Interviewer: The target is a bacterial DUF5615 domain-containing protein: MSAMRFLLDENVDVLYHTQLLEREPTIVAWMVGTPGAPPKGTLDPTILVWCERNSFILVTNNRHSMPAHLQDHLAQGQHIPGIFILNAKMSVGETIEELLLIWGASHEQEYRDNIWFLPVSS

The starting binder is a nanobody of 117 residues: QLQLVESGGGLVQAGGSLRLSCTASGSTLIMGWFRQGPGKEREFVASIKWSSGNTYYVDSVKGRFTISRDNAKNTLYLQMNSLKSEDTAVYYCAALSASGNILTRHWGKGTRVTVSS

Backbone model:
Amino acid sequence: MSAMRFLLDENVDVLYHTQLLEREPTIVAWMVGTPGAPPKGTLDPTILVWCERNSFILVTNNRHSMPAHLQDHLAQGQHIPGIFILNAKMSVGETIEELLLIWGASHEQEYRDNIWFLPVSS
Amino acid sequence: QLQLVESGGGLVQAGGSLRLSCTASGSTLIMGWFRQGPGKEREFVASIKWSSGNTYYVDSVKGRFTISRDNAKNTLYLQMNSLKSEDTAVYYCAALSASGNILTRHWGKGTRVTVSS
């Protein structure tokens, strides 16, 4: 089993979750608001703590405030396996292909304590 | 701009073998292969972490395909054995590069593999 697990933020289109599982059924990908995951409305600092405790990489659209949240999280001596920021201008299919490439070849610690921006297709 | 150049595609009999190559013009974090068969969506096939050599394969190709790399030549390979008609597709080399914390995906133009029965 790949070591990477993804938590999809509540603002990420559910189609991302559906398509990831359709193309790779063995991937562990959860959505905020589903059983076992943080409920909808959970604030970002709490989401980061949950991701650390449960060893999930956060996948989110929030490029505006997330860097500050991560800085505060790390300043408290806390950690996270990583944060991927989606590019809303990329298609769902393109994004899934990139996530699969990362998931297939990466160890979970490679993205630790950082925000990683997925590419802009142009 | 990172460029990916594939080669090695062609026509082969079922049960045969082919080796695909993809040379990258610069540094990559991860490289891999996708394929798109007639009338199908592009699907992930295999990937390799460039620094460690760690690999992953989809179930449909495990035991038949081997992904590998040559660091000195900056070249990715896919050795395809025991080919089936279902393996007929355009095979695309893909790479993920990083500049700081920005991950950029690159595609090759593809190389056609046709498996005849």

Where do they meet?

Designer: All structures and binding outcomes here are computed, not measured. Numbering runs sequentially along each chain, with no antibody scheme. The binder covers a target helix bearing acidic Glu97 and Glu98 and nonpolar Leu100, Leu101 and Ile102. Its third binding loop, CDR3, pairs with the backbone of a neighbouring target strand at Phe117.

Interviewer: In which direction does Thr104Val, in the binder's CDR3, push binding?

Designer: Downward, by prediction, so the starting sequence remains the working design. Thr104 only grazes target Pro119, and the mutant has no reliable placement on the target. Valine swaps a hydroxyl for a methyl group, but the contacts do not explain why that matters.

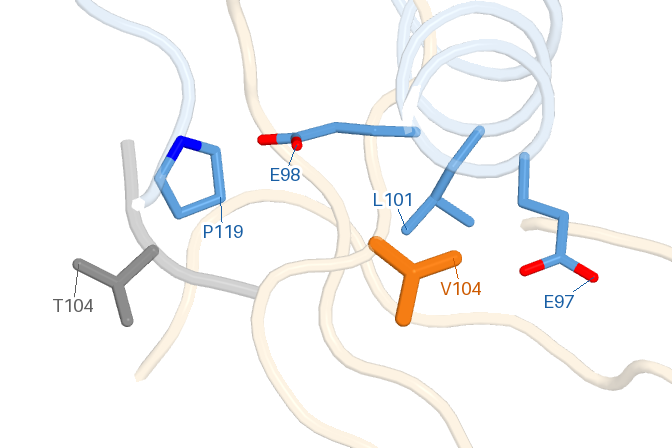
Thr104Val, with the old side chain gray, the new one orange, and target Glu97, Glu98, Leu101 and Pro119 blue. Dashes in these pictures mark polar contacts in a single prediction; the description keeps to bonds found in a majority of the models.

Interviewer: If Tyr56Arg, just past CDR2, were the only difference, would binding remain the same?

Designer: No, it is predicted to decrease, and tyrosine stays. Tyr56 hydrogen-bonds to target Glu24 and rests against Trp103 and Gly104. Arginine might seem a good partner for glutamate, but this mutant's binding mode is uncertain. The patch probably prefers an aromatic ring to a flexible, charged chain.

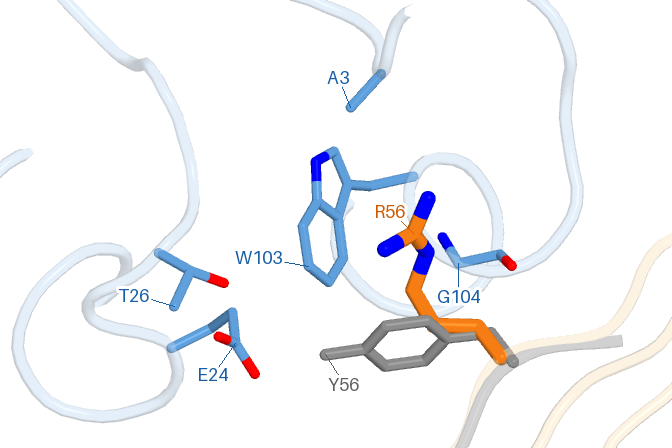
Tyr56Arg with target Glu24, Trp103 and Gly104.

Interviewer: Would you expect Leu103Met, in CDR3, to loosen the binder's hold?

Designer: No, the modelled hold tightens, and this becomes the working design. Leucine touches target Trp116 and pairs with the backbone of Phe117. Methionine keeps both and adds target Ile102, Tyr111 and Pro119. Binder Leu96 and Arg105 also meet Pro119, though binder Ile30 leaves target Ala105. Methionine's shape seems to fit this nonpolar hollow better than leucine's.

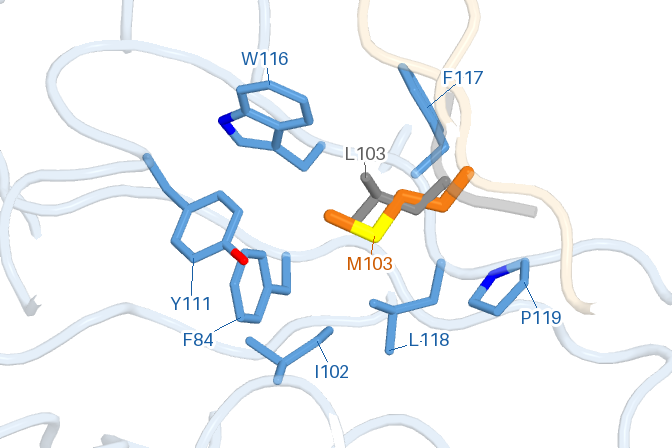
Leu103Met with target Ile102, Tyr111, Trp116, Phe117 and Pro119.

Interviewer: Which way does Asn101Asp, in the same loop, move binding?

Designer: Sharply downward in the prediction, so asparagine stays. Asn101 hydrogen-bonds to target Asn114 and the backbones of Ile115 and Phe117, and leans on Trp116. The mutant finds no dependable position. Aspartate is similar in size, but its charged side chain cannot donate hydrogen bonds, which this strand probably requires.

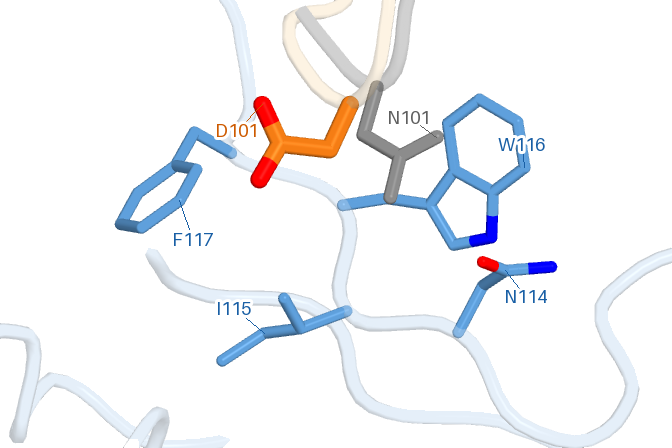
Asn101Asp with target Asn114, Ile115, Trp116 and Phe117.

Interviewer: With Lys49Leu in CDR2 as the only change, would binding stay the same?

Designer: No, predicted binding rises greatly, and the mutation is kept. Lysine touches target Ala105 and forms a salt bridge with Glu110. Leucine gives up the bridge but touches both residues, plus His107. Binder Ser52 and Asn54 also engage that histidine, while binder Leu96 loses target Pro119. Compact nonpolar packing, together with the neighbours' new contacts, apparently outweighs the charge pair.

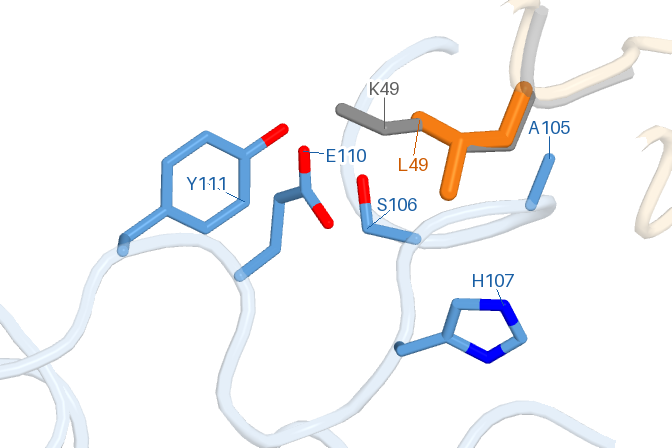
Lys49Leu with target Ala105, His107 and Glu110.

Interviewer: Would you expect Asn54Ile, also in CDR2, to weaken the hold?

Designer: Yes, the computed hold is far weaker, so Asn54 remains. Isoleucine still touches target His107 but loses asparagine's hydrogen bond to the Ala105 backbone, and binder Leu49 and Ser52 let go of His107. Binder Ile30 and Arg105 gain contacts with target Ala105 and Ser122, respectively, without compensating. The lost bond may be what positions the loop.

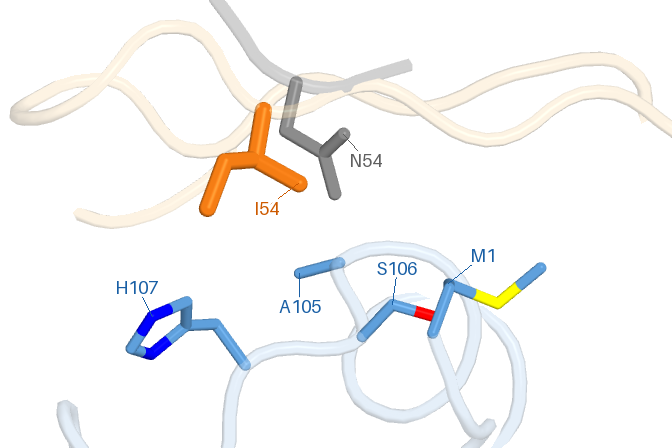
Asn54Ile with target Ala105, Ser106 and His107.

Interviewer: In which direction does Met103Ile push binding?

Designer: Nowhere much, by prediction, so methionine stays. Isoleucine retains target Trp116 and the Phe117 backbone pairing, trading Ile102, Tyr111 and Pro119 for Leu118. Binder Phe34 picks up target Leu101, and binder Arg105 exchanges target Pro119 for a bond to the Glu94 backbone. Different nonpolar shapes can apparently serve about equally here, so methionine's length is not essential.

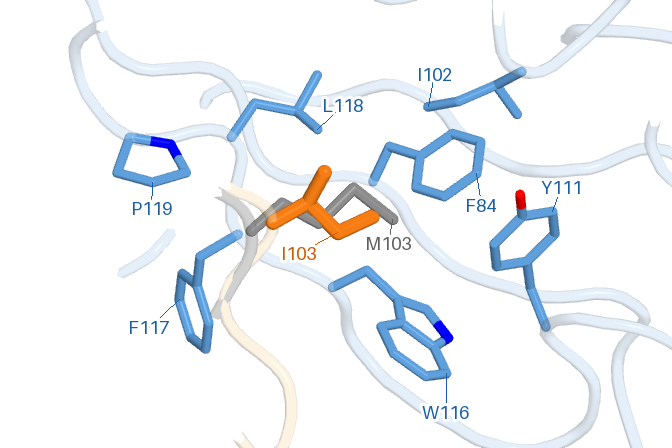
Met103Ile with target Ile102, Tyr111, Trp116, Leu118 and Pro119.

Interviewer: If Met103Arg were the only difference, would binding hold steady?

Designer: No, it is predicted to fall steeply, and methionine again stays. Methionine lies among target Ile102, Tyr111, Trp116 and Pro119, whereas the arginine mutant cannot be placed with confidence. The likely cost is burying a charge among nonpolar and aromatic side chains.

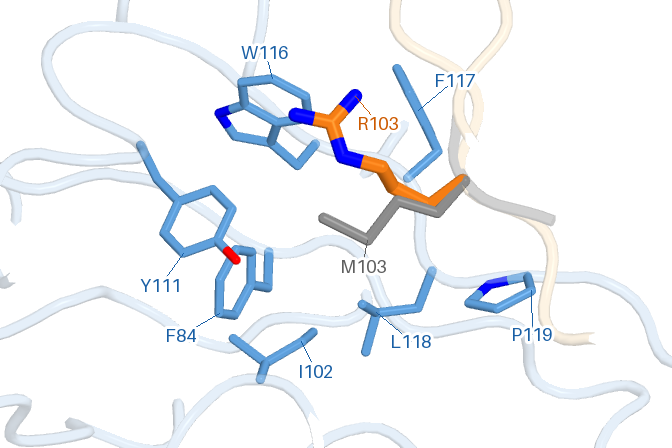
Met103Arg with target Phe84, Ile102, Tyr111, Trp116 and Pro119.

Interviewer: Would you expect Arg105Ser, near the end of CDR3, to loosen the hold?

Designer: No, the predicted hold tightens, and serine joins the working design. Arginine forms salt bridges with target Glu94, Glu97 and Glu98. Serine instead hydrogen-bonds to Glu98, still touches Pro119, and pairs its backbone with Val120 and Ser122. Binder Thr104 and His106 also reach Ser122, and binder Leu96 regains Pro119. A small side chain plausibly lets the target's tail settle alongside the loop.

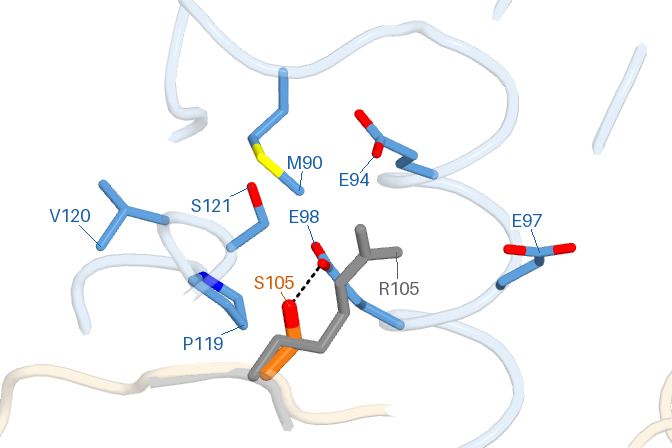
Arg105Ser with target Glu94, Glu97, Glu98, Pro119 and Val120.

Interviewer: Which way does Thr55Asn, at the end of CDR2, push binding?

Designer: Predicted binding stays about level, and threonine is retained. It only brushes target Gly104, and asparagine does little more, skimming Met1 as well. Binder Ser47 gains a contact with target Leu101. Position 55 seems too peripheral for this polar exchange to matter.

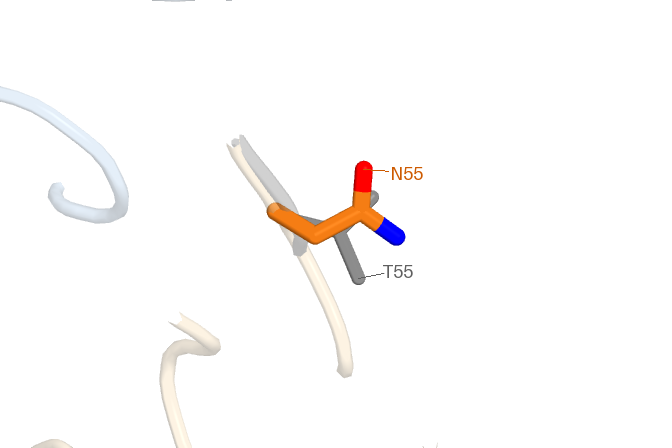
Thr55Asn, with no target residue near enough to be drawn.

Interviewer: If the binder's Ile102Val, in CDR3, were the only difference, would binding remain the same?

Designer: Yes, roughly so in the prediction, and isoleucine stays. It hardly reaches target Phe117, while valine rests against it, but binder Thr104 loses target Ser122. Both side chains are branched and nonpolar, and the extra carbon appears to add little.

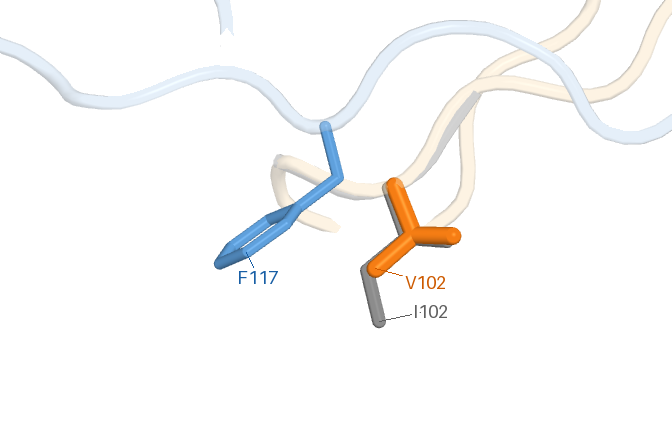
Binder Ile102Val with target Phe117.

Interviewer: Would you expect Ser52Asp, in CDR2, to loosen the grip?

Designer: No, the modelled grip is essentially unchanged, and serine stays. Either residue touches target His107 and hydrogen-bonds to it. The added charge seems tolerable where that interaction survives.

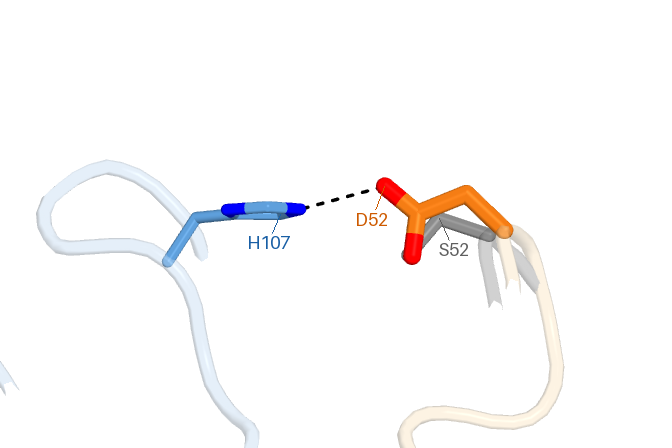
Ser52Asp with target His107.

Interviewer: In which direction does Ala95Ser, at the base of CDR3, move binding?

Designer: Far downward, by prediction, so alanine remains. Ala95 has only a glancing contact with target Leu101, and the mutant has no trustworthy bound arrangement. The contacts do not explain so large a loss, though a hydroxyl might disturb packing at the loop's base.

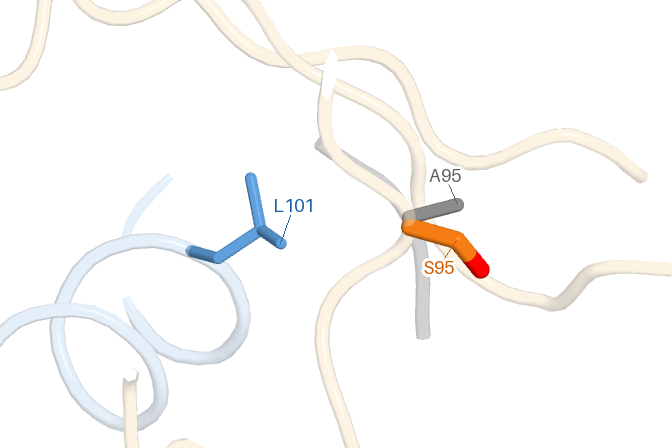
Ala95Ser with target Leu101.

Interviewer: With Tyr56Ser as the sole change, would binding be the same?

Designer: No, computed binding drops heavily, and tyrosine is kept. In the working design, Tyr56 lies against target Met1, Trp103 and Gly104. Serine holds only Gly104, adding a hydrogen bond to its backbone. Despite new packing by binder Ile30 and Met103, binder Phe44 loses target Leu101, and binder Leu49 and Ser52 lose target His107. Taken with the arginine mutant, this suggests the broad ring helps seat this side of the nanobody.

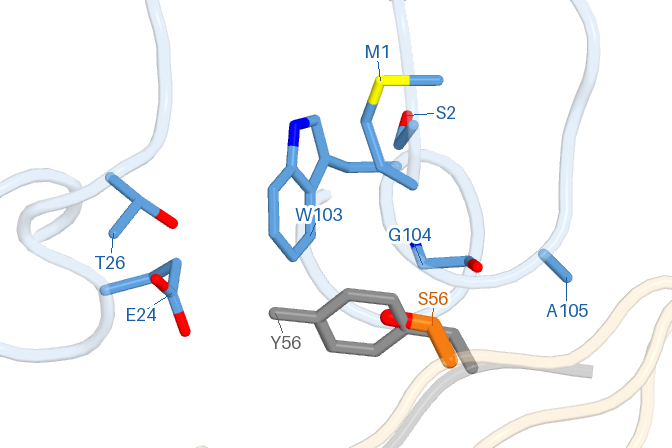
Tyr56Ser with target Met1, Glu24, Trp103 and Gly104.

Interviewer: Would you expect Asn101Gly to loosen the hold?

Designer: Yes, it loosens in the prediction, and asparagine stays. Glycine preserves the backbone pairing with target Phe117 but loses the bonds to Asn114 and Ile115 and the packing against Ile115 and Trp116. Aspartate and glycine both point to the neutral amide as the useful feature.

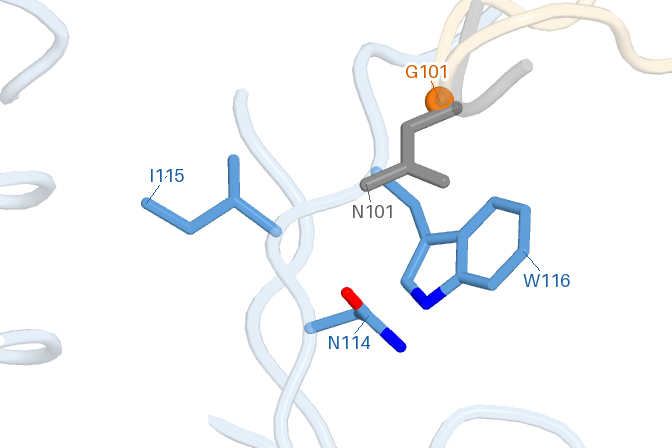
Asn101Gly with target Asn114, Ile115 and Trp116.

Interviewer: Which way does Ser105Asp push binding?

Designer: Strongly downward, as modelled, so serine remains. Serine hydrogen-bonds to target Glu98 and pairs with the tail, while the mutant's position is unresolved. Aspartate would put a negative charge near target Glu94 and Glu98, making repulsion a likely cause.

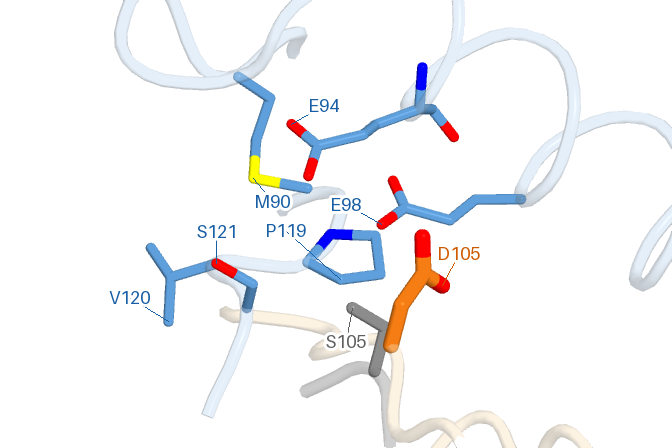
Ser105Asp with target Glu94, Glu98, Pro119 and Val120.

Interviewer: If Ser105Tyr were the only difference, would binding remain the same?

Designer: No, a large decrease is predicted, and serine stays. No convincing complex emerges for the mutant. Tyrosine also has a hydroxyl, but carries it on a rigid, bulky ring that probably cannot fit where serine sits between target Glu98 and Pro119.

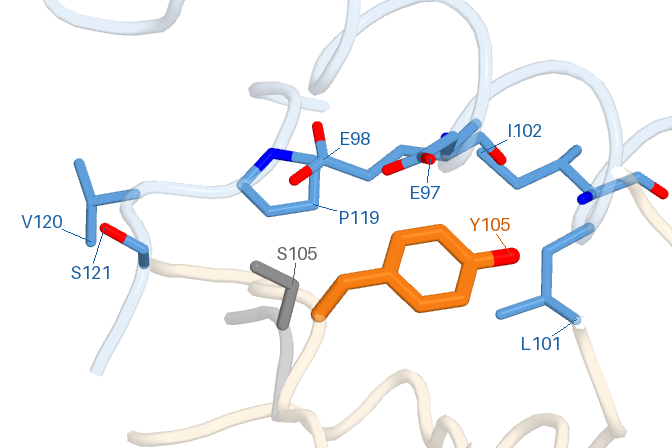
Ser105Tyr with target Glu98, Leu101, Ile102, Pro119 and Val120.

Interviewer: Which design comes out best overall?

Designer: Lys49Leu + Leu103Met + Arg105Ser, which has a confidently modelled interface and is predicted to bind far better than the start: QLQLVESGGGLVQAGGSLRLSCTASGSTLIMGWFRQGPGKEREFVASILWSSGNTYYVDSVKGRFTISRDNAKNTLYLQMNSLKSEDTAVYYCAALSASGNIMTSHWGKGTRVTVSS

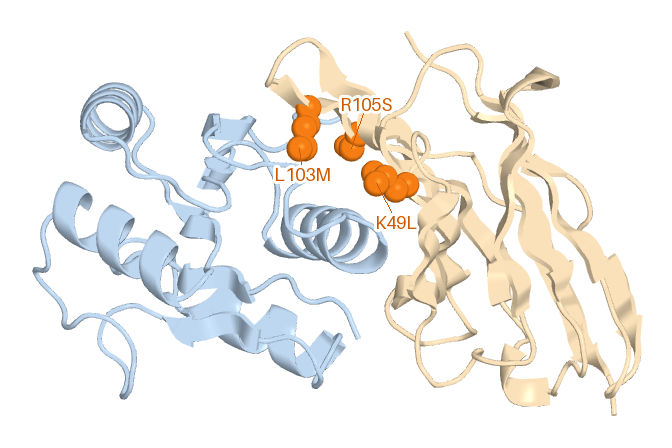
The whole final complex, target pale blue and binder pale orange, with the side chains changed by Lys49Leu + Leu103Met + Arg105Ser as orange spheres.

Interviewer: What does this target want from a binder?

Designer: The predictions favor nonpolar cover for the target helix, supplied by binder Ile30, Phe44 and Leu96, with binder Phe34, Arg42 and Trp107 meeting target Glu97. Along the target's strand and tail, they favor backbone pairing from CDR3, with an amide at binder position 101, a nonpolar methionine or isoleucine at 103, and a small, neutral serine at 105. Around target Ala105 and His107, they favor leucine at binder position 49, asparagine at 54 and a hydrogen-bonding residue at 52, with the ring of binder Tyr56 against target Trp103.

They disfavor arginine at binder positions 56 and 103, aspartate at 101 and 105, and a bulky ring at 105. Trimming Tyr56 or Asn101, or making Asn54 nonpolar, also costs predicted binding, and Ala95 and Thr104 are sensitive even to small changes in polarity. Salt bridges need not be preserved for their own sake: at 49 and 105, the predictions prefer close packing and hydrogen bonds.